# Fitting a helical minibinder to an aminotransferase domain

This site poses a problem of mixed chemistry: aromatic and aliphatic side chains lie among charged ones, across helices, strands and loops. A binder has to cover the greasy parts without stranding a charge. The target is an aminotransferase class I/classII large domain-containing protein from the TACK group, and the binder has 66 residues. All structures and binding changes here come from computation, not the bench.

Target: MVGACIAALKQVQRQPGLVKKLWANTSYFKKGLQQLGFDTGQSQTPITPIMVGDSRLARKLADGMFDLKVFVLPIVYPMVAKDRARIRTIVTSAHSKRDLDFALDAFDKAGKKLGVV

Starting binder: SYQEEFVRKLEEILEKLESGEISLREAFRQMQEEAERFVLESGEDPDIFFDLLSRVIAINFPRFLQ

This is the structural model for those sequences.
Amino acid sequence: MVGACIAALKQVQRQPGLVKKLWANTSYFKKGLQQLGFDTGQSQTPITPIMVGDSRLARKLADGMFDLKVFVLPIVYPMVAKDRARIRTIVTSAHSKRDLDFALDAFDKAGKKLGVV
Amino acid sequence: SYQEEFVRKLEEILEKLESGEISLREAFRQMQEEAERFVLESGEDPDIFFDLLSRVIAINFPRFLQ
């Protein structure tokens, strides 16, 4: 499994039913984040950014999310300017509505605790 | 390419996770550290490596929330 990552990336096949599910999950999650008050930038893909700005705050939000069992990747200084930090979220076709609701609830809690929303 | 080298580094970390040498938290920390290293060494847009990282995670952990 692990040793096949490069091959899997090259051999990805699109299945129409999975594409529809991916789109539905992406739209649902992005709308949920926006309704909670997060700035989701201009993304039109399953990767939805959360524009945070402050690098220290972005890292704290990512840490808080990890503690709530949601893995989000912060892009912070020095990869970007200290004020241009963001968090990346990713939705897959394998996510259930329950998974997405769990993640949205975690974002609500962590975001309010840190004052991001 | 930088991207292929990066993915091979991620595979090494995932092997340590599968063997139990490191925890999931440590594996994700190491993978993020590698992505940052490749961004800084290559001078490329961070999204290049972080998109790859996210795809590797999705392939290996399709039920994990990101």

Each mutant is built on and compared with the working design, the best so far, and replaces it only if predicted to bind better.

## The faces of helices 2 and 3

A to L at position 35, in binder helix 2, is expected to lower affinity. A35 has no steady partner. Leucine reaches target L73, but binder Q32 loses that same residue, so the larger side chain may just displace a neighbour.

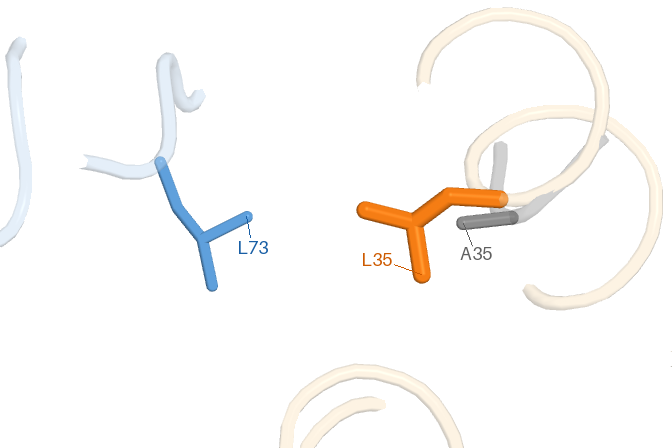
A to L at position 35 beside target L73, with the old binder overlaid on the new pose; in close-ups, old side chains are gray, new ones orange and target residues blue. In every panel, a dashed line is a polar contact in that particular model; some don't hold up in repeat predictions, and the text doesn't count them.

E to Q at position 18 with D to F at position 51 is a predicted loss for binding. The mutant cannot be placed reliably on the target. E18, in helix 1, has no lasting contact, whereas D51, in helix 3, forms a salt bridge with target R88. Losing that charge pair is a plausible cause, though neither edit is tested alone.

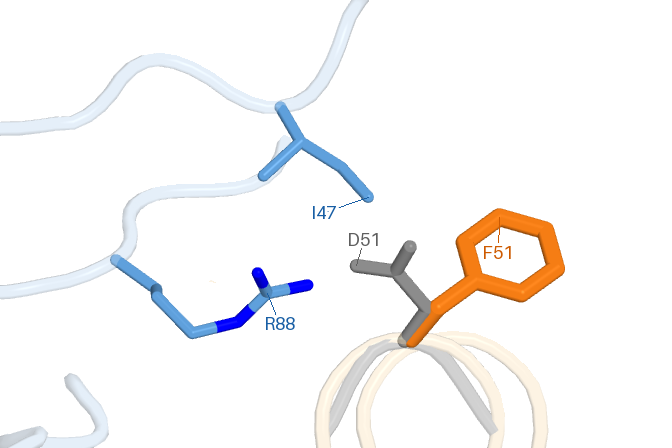
D to F at position 51 near target I47 and R88, overlaid on the earlier pose.

Once E to A at position 11 and Q to H at position 32 are in the sequence, predicted affinity is lower. Alanine gives up E11's contacts with target V2, G3 and C5, including a hydrogen bond to C5's backbone. H32 keeps target L73 and adds a hydrogen bond to the backbone of P74, but the pair still falls short.

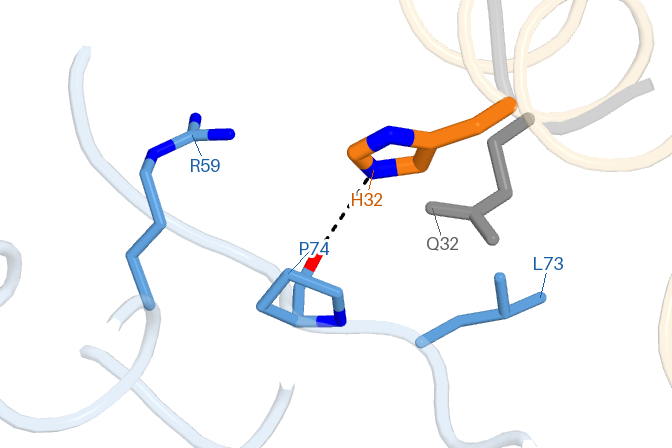
Q to H at position 32 with target R59, L73 and P74.

Under F to Y at position 50 and S to H at position 54, modelled affinity moves upward. Both sit in helix 3. Y50 retains target L73, I75 and R88 but leaves M79, while position 54 switches from target I90 to F71. The tyrosine hydroxyl may suit the polar surroundings of R88, and histidine offers F71 a ring, but the credit is joint. Both enter the working design.

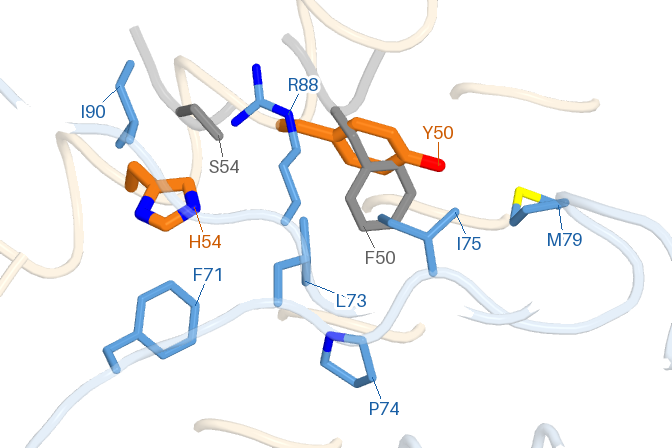
F to Y at position 50 and S to H at position 54 among target F71, L73, I75, M79, R88 and I90.

## Around target F66 and F71

The mutant with F to N at position 28 is predicted to bind worse than the working design. F28, in helix 2, lies against both target F66 and F71. Asparagine reaches only F66, and is probably too small and polar for this aromatic pair.

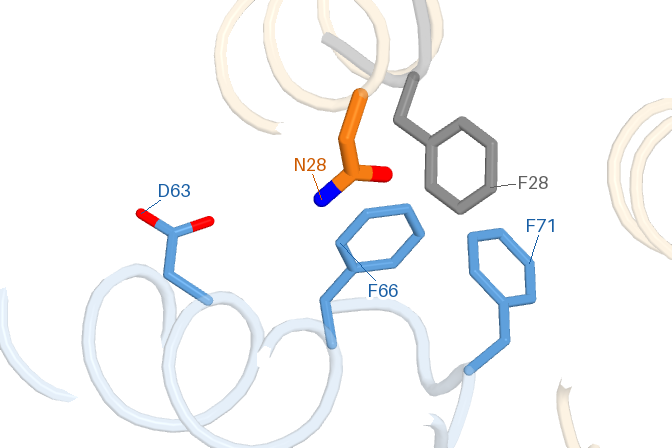
F to N at position 28 with target D63, F66 and F71.

F to N at position 28 together with Q to N at position 66 is expected to reduce affinity. N28 again misses target F71. At the binder's C-terminus, N66 also lets go of F71, though its backbone hydrogen-bonds to target H95. The second edit does not rescue the first.

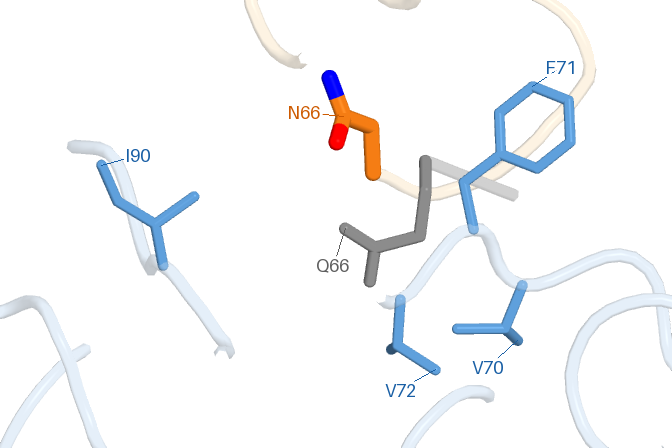
Q to N at position 66 with target V70, F71, V72 and I90.

F to L at position 64 is a computed loss for binding. From the binder's C-terminal loop, F64 spans target F66, K69, V70 and F71. Leucine keeps only F71, and the backbone hydrogen bond from binder L65 to target K69 disappears. The broad ring seems to help seat this loop.

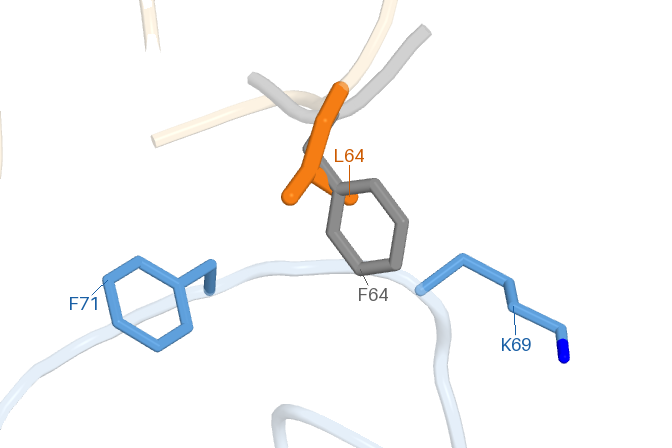
F to L at position 64 near target K69 and F71, with the old binder overlaid on the new pose.

With L to P at position 24 in place, modelled affinity is lower. L24 rests against target F66, which proline only grazes. Proline has less reach and may also disturb helix 2.

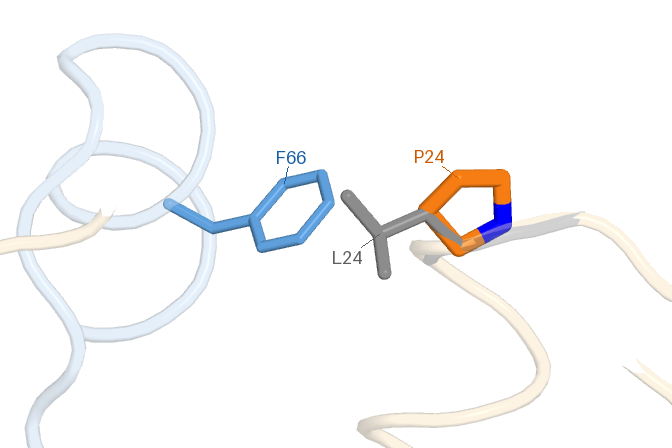
L to P at position 24 beside target F66, with the old binder overlaid on the new pose.

Under F to I at position 64, predicted affinity moves downward. Isoleucine merely brushes target F71, and binder L65 again loses its bond to target K69. As with leucine, being hydrophobic is apparently not enough.

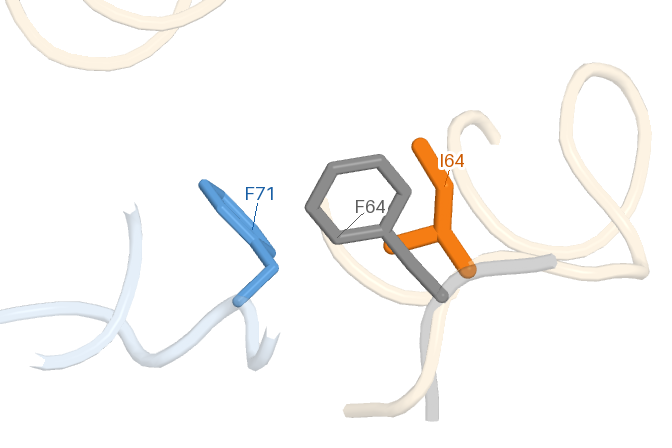
F to I at position 64 beside target F71, with the old binder overlaid on the new pose.

The mutant combining F to N at position 28 and F to Y at position 64 looks, in the prediction, like a far worse binder. N28 loses target F71, and Y64 keeps target F66, K69 and F71 but drops V70. The fall exceeds that of N28 alone, suggesting that the hydroxyl adds a cost.

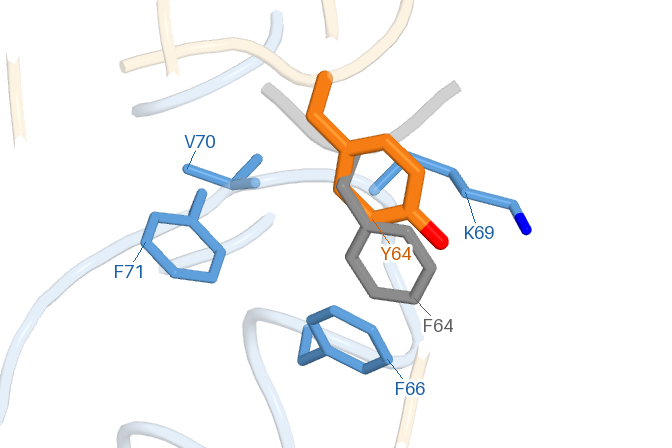
F to Y at position 64 with target F66, K69, V70 and F71.

## The charged rim and helix 3

R to P at position 25 with H to R at position 54 is expected to lower affinity sharply. No dependable pose emerges. In the working design, R25 forms salt bridges with target D63 and D67 and leans on F66, while H54 meets target F71. Proline removes the charge and may distort helix 2, and arginine brings a like charge near target R88. Either could contribute.

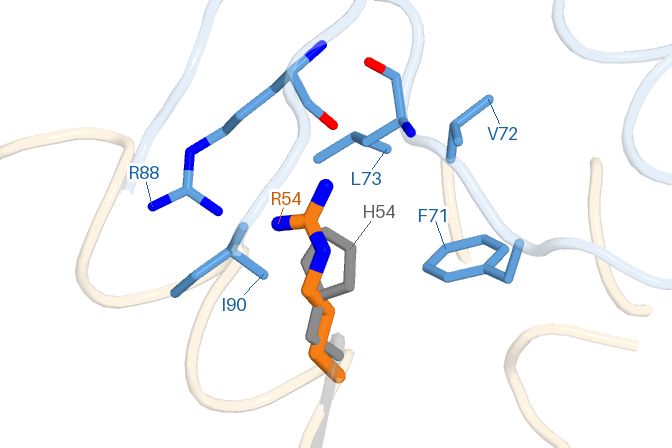
H to R at position 54 near target F71, L73, R88 and I90, overlaid on the earlier pose.

R to D at position 25 with E to A at position 36 is a large predicted loss for binding. Again the placement is uncertain. Aspartate would face the acidic target D63 and D67, probably turning attraction into repulsion. Alanine also removes the side chain with which binder E36 reaches target M79, so the blame cannot be divided.

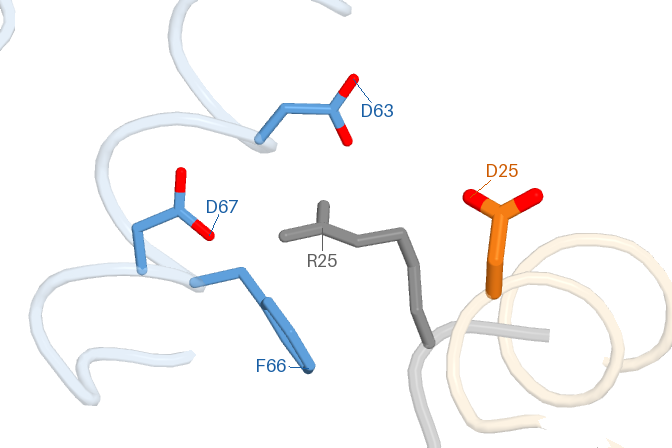
R to D at position 25 near target D63, F66 and D67, overlaid on the earlier pose.

Once I to K at position 59 is in the sequence, predicted affinity is higher. Although I59 touches target A8 and L9 in the starting design, it has no steady partner by now, and neither does lysine. The contacts do not explain this gain. K59 joins the working design.

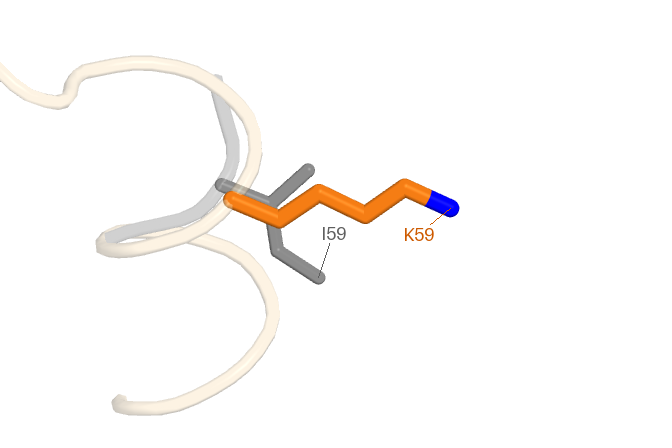
I to K at position 59, with no target residue close enough to draw.

Under I to V at position 57, computed affinity moves upward. Both side chains meet target F71 from helix 3. Elsewhere, binder E36 regains a salt bridge with target R59, and binder F64 shifts from target V70 toward F71. The smaller residue may let the surfaces settle together. V57 is carried forward.

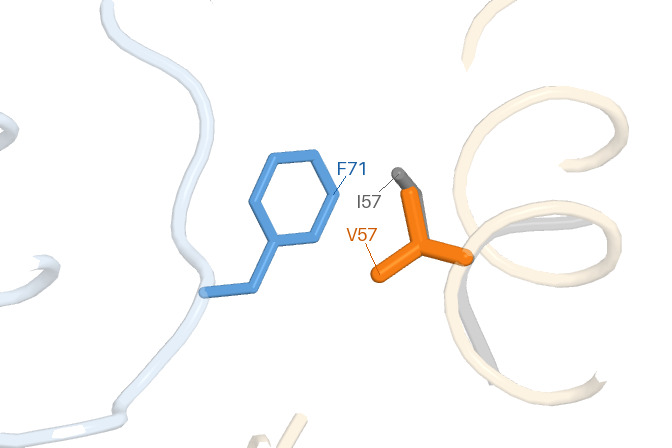
I to V at position 57 beside target F71.

## Along the target's helix and loop

The mutant with R to H at position 25 is modelled as a worse binder than the working design. Histidine keeps target F66 and hydrogen-bonds to D67, but the salt bridges to D63 and D67 are gone. This isolated edit suggests that arginine's charge and reach matter.

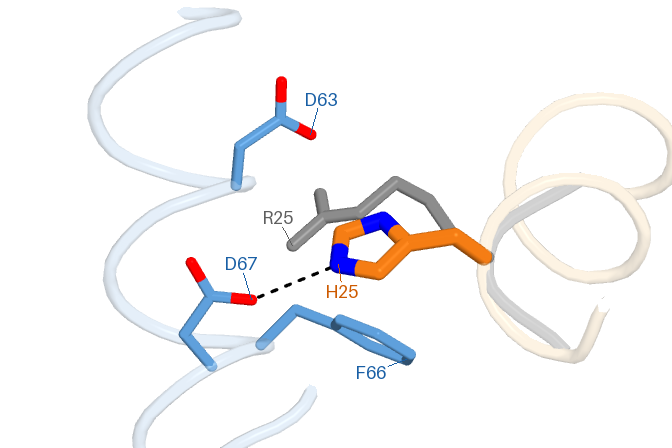
R to H at position 25 with target D63, F66 and D67.

F to Y at position 64, now alone, is expected to weaken binding. Tyrosine holds target F66 and K69 but loses F71. The hydroxyl may nudge the ring out of its best position.

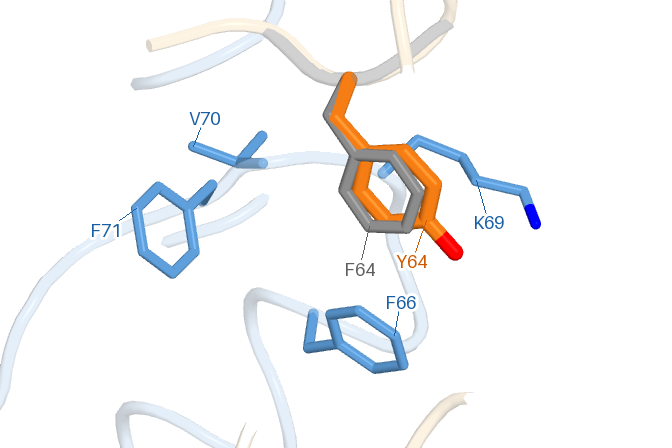
F to Y at position 64 with target F66, K69, V70 and F71.

F to Y at position 28 is a large computed loss for binding. Tyrosine keeps target F66 and F71 and even adds hydrogen bonds to the backbone of target A62 and V72, while binder L40 loses target M79. Burying the hydroxyl may cost more than those bonds repay. With asparagine also faring poorly, the pocket appears to prefer a wholly nonpolar ring.

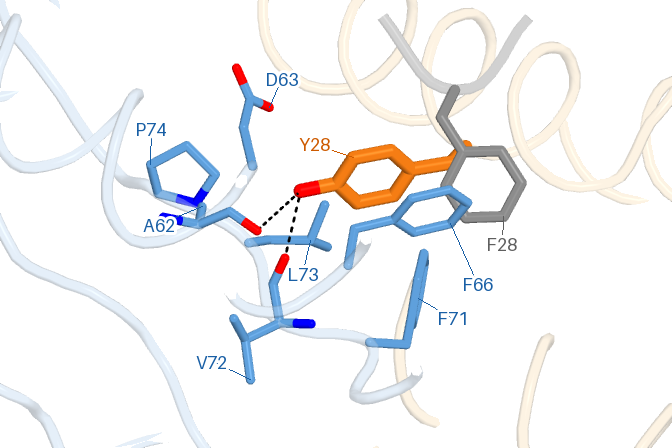
F to Y at position 28 with target A62, F66, F71 and V72.

## The whole interface

The best design carries Y50, H54, V57 and K59. It is predicted to bind far better than the start, with a confidently modelled interface.

Final binder: SYQEEFVRKLEEILEKLESGEISLREAFRQMQEEAERFVLESGEDPDIFYDLLHRVVAKNFPRFLQ

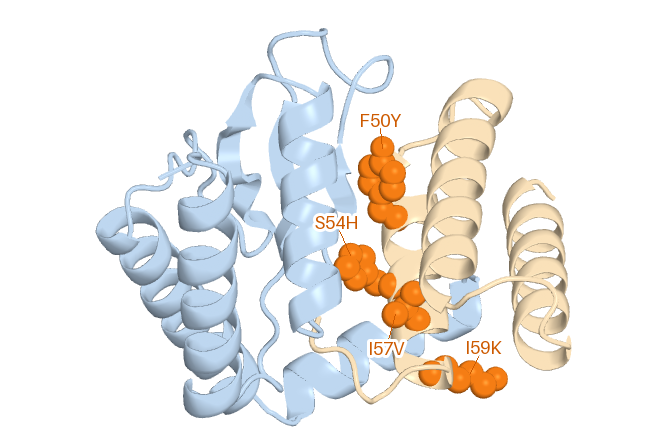
The final complex, with the target pale blue, the binder pale orange and side chains that differ from the start as orange spheres.

## What this target wants

The predictions favor close, largely nonpolar cover for target F66 and F71. Binder positions 28 and 64 do best as phenylalanine, supported by L24, L53, H54 and a compact V57. Binder Y50, introduced together with H54, covers target L73 and I75, while binder L65 pairs its backbone with target K69 and F71.

Around this core, they favor complementary charge: arginine at binder position 25 for target D63 and D67, acids at 47 and 51 for target R88, and E36 for target R59. Only R25 is tested alone. Lysine is preferred to isoleucine at binder position 59, for no evident reason.

They argue against tyrosine at binder positions 28 and 64, smaller side chains at either, leucine at 35, and proline at 24. An added hydrogen bond is no assurance of tighter predicted binding.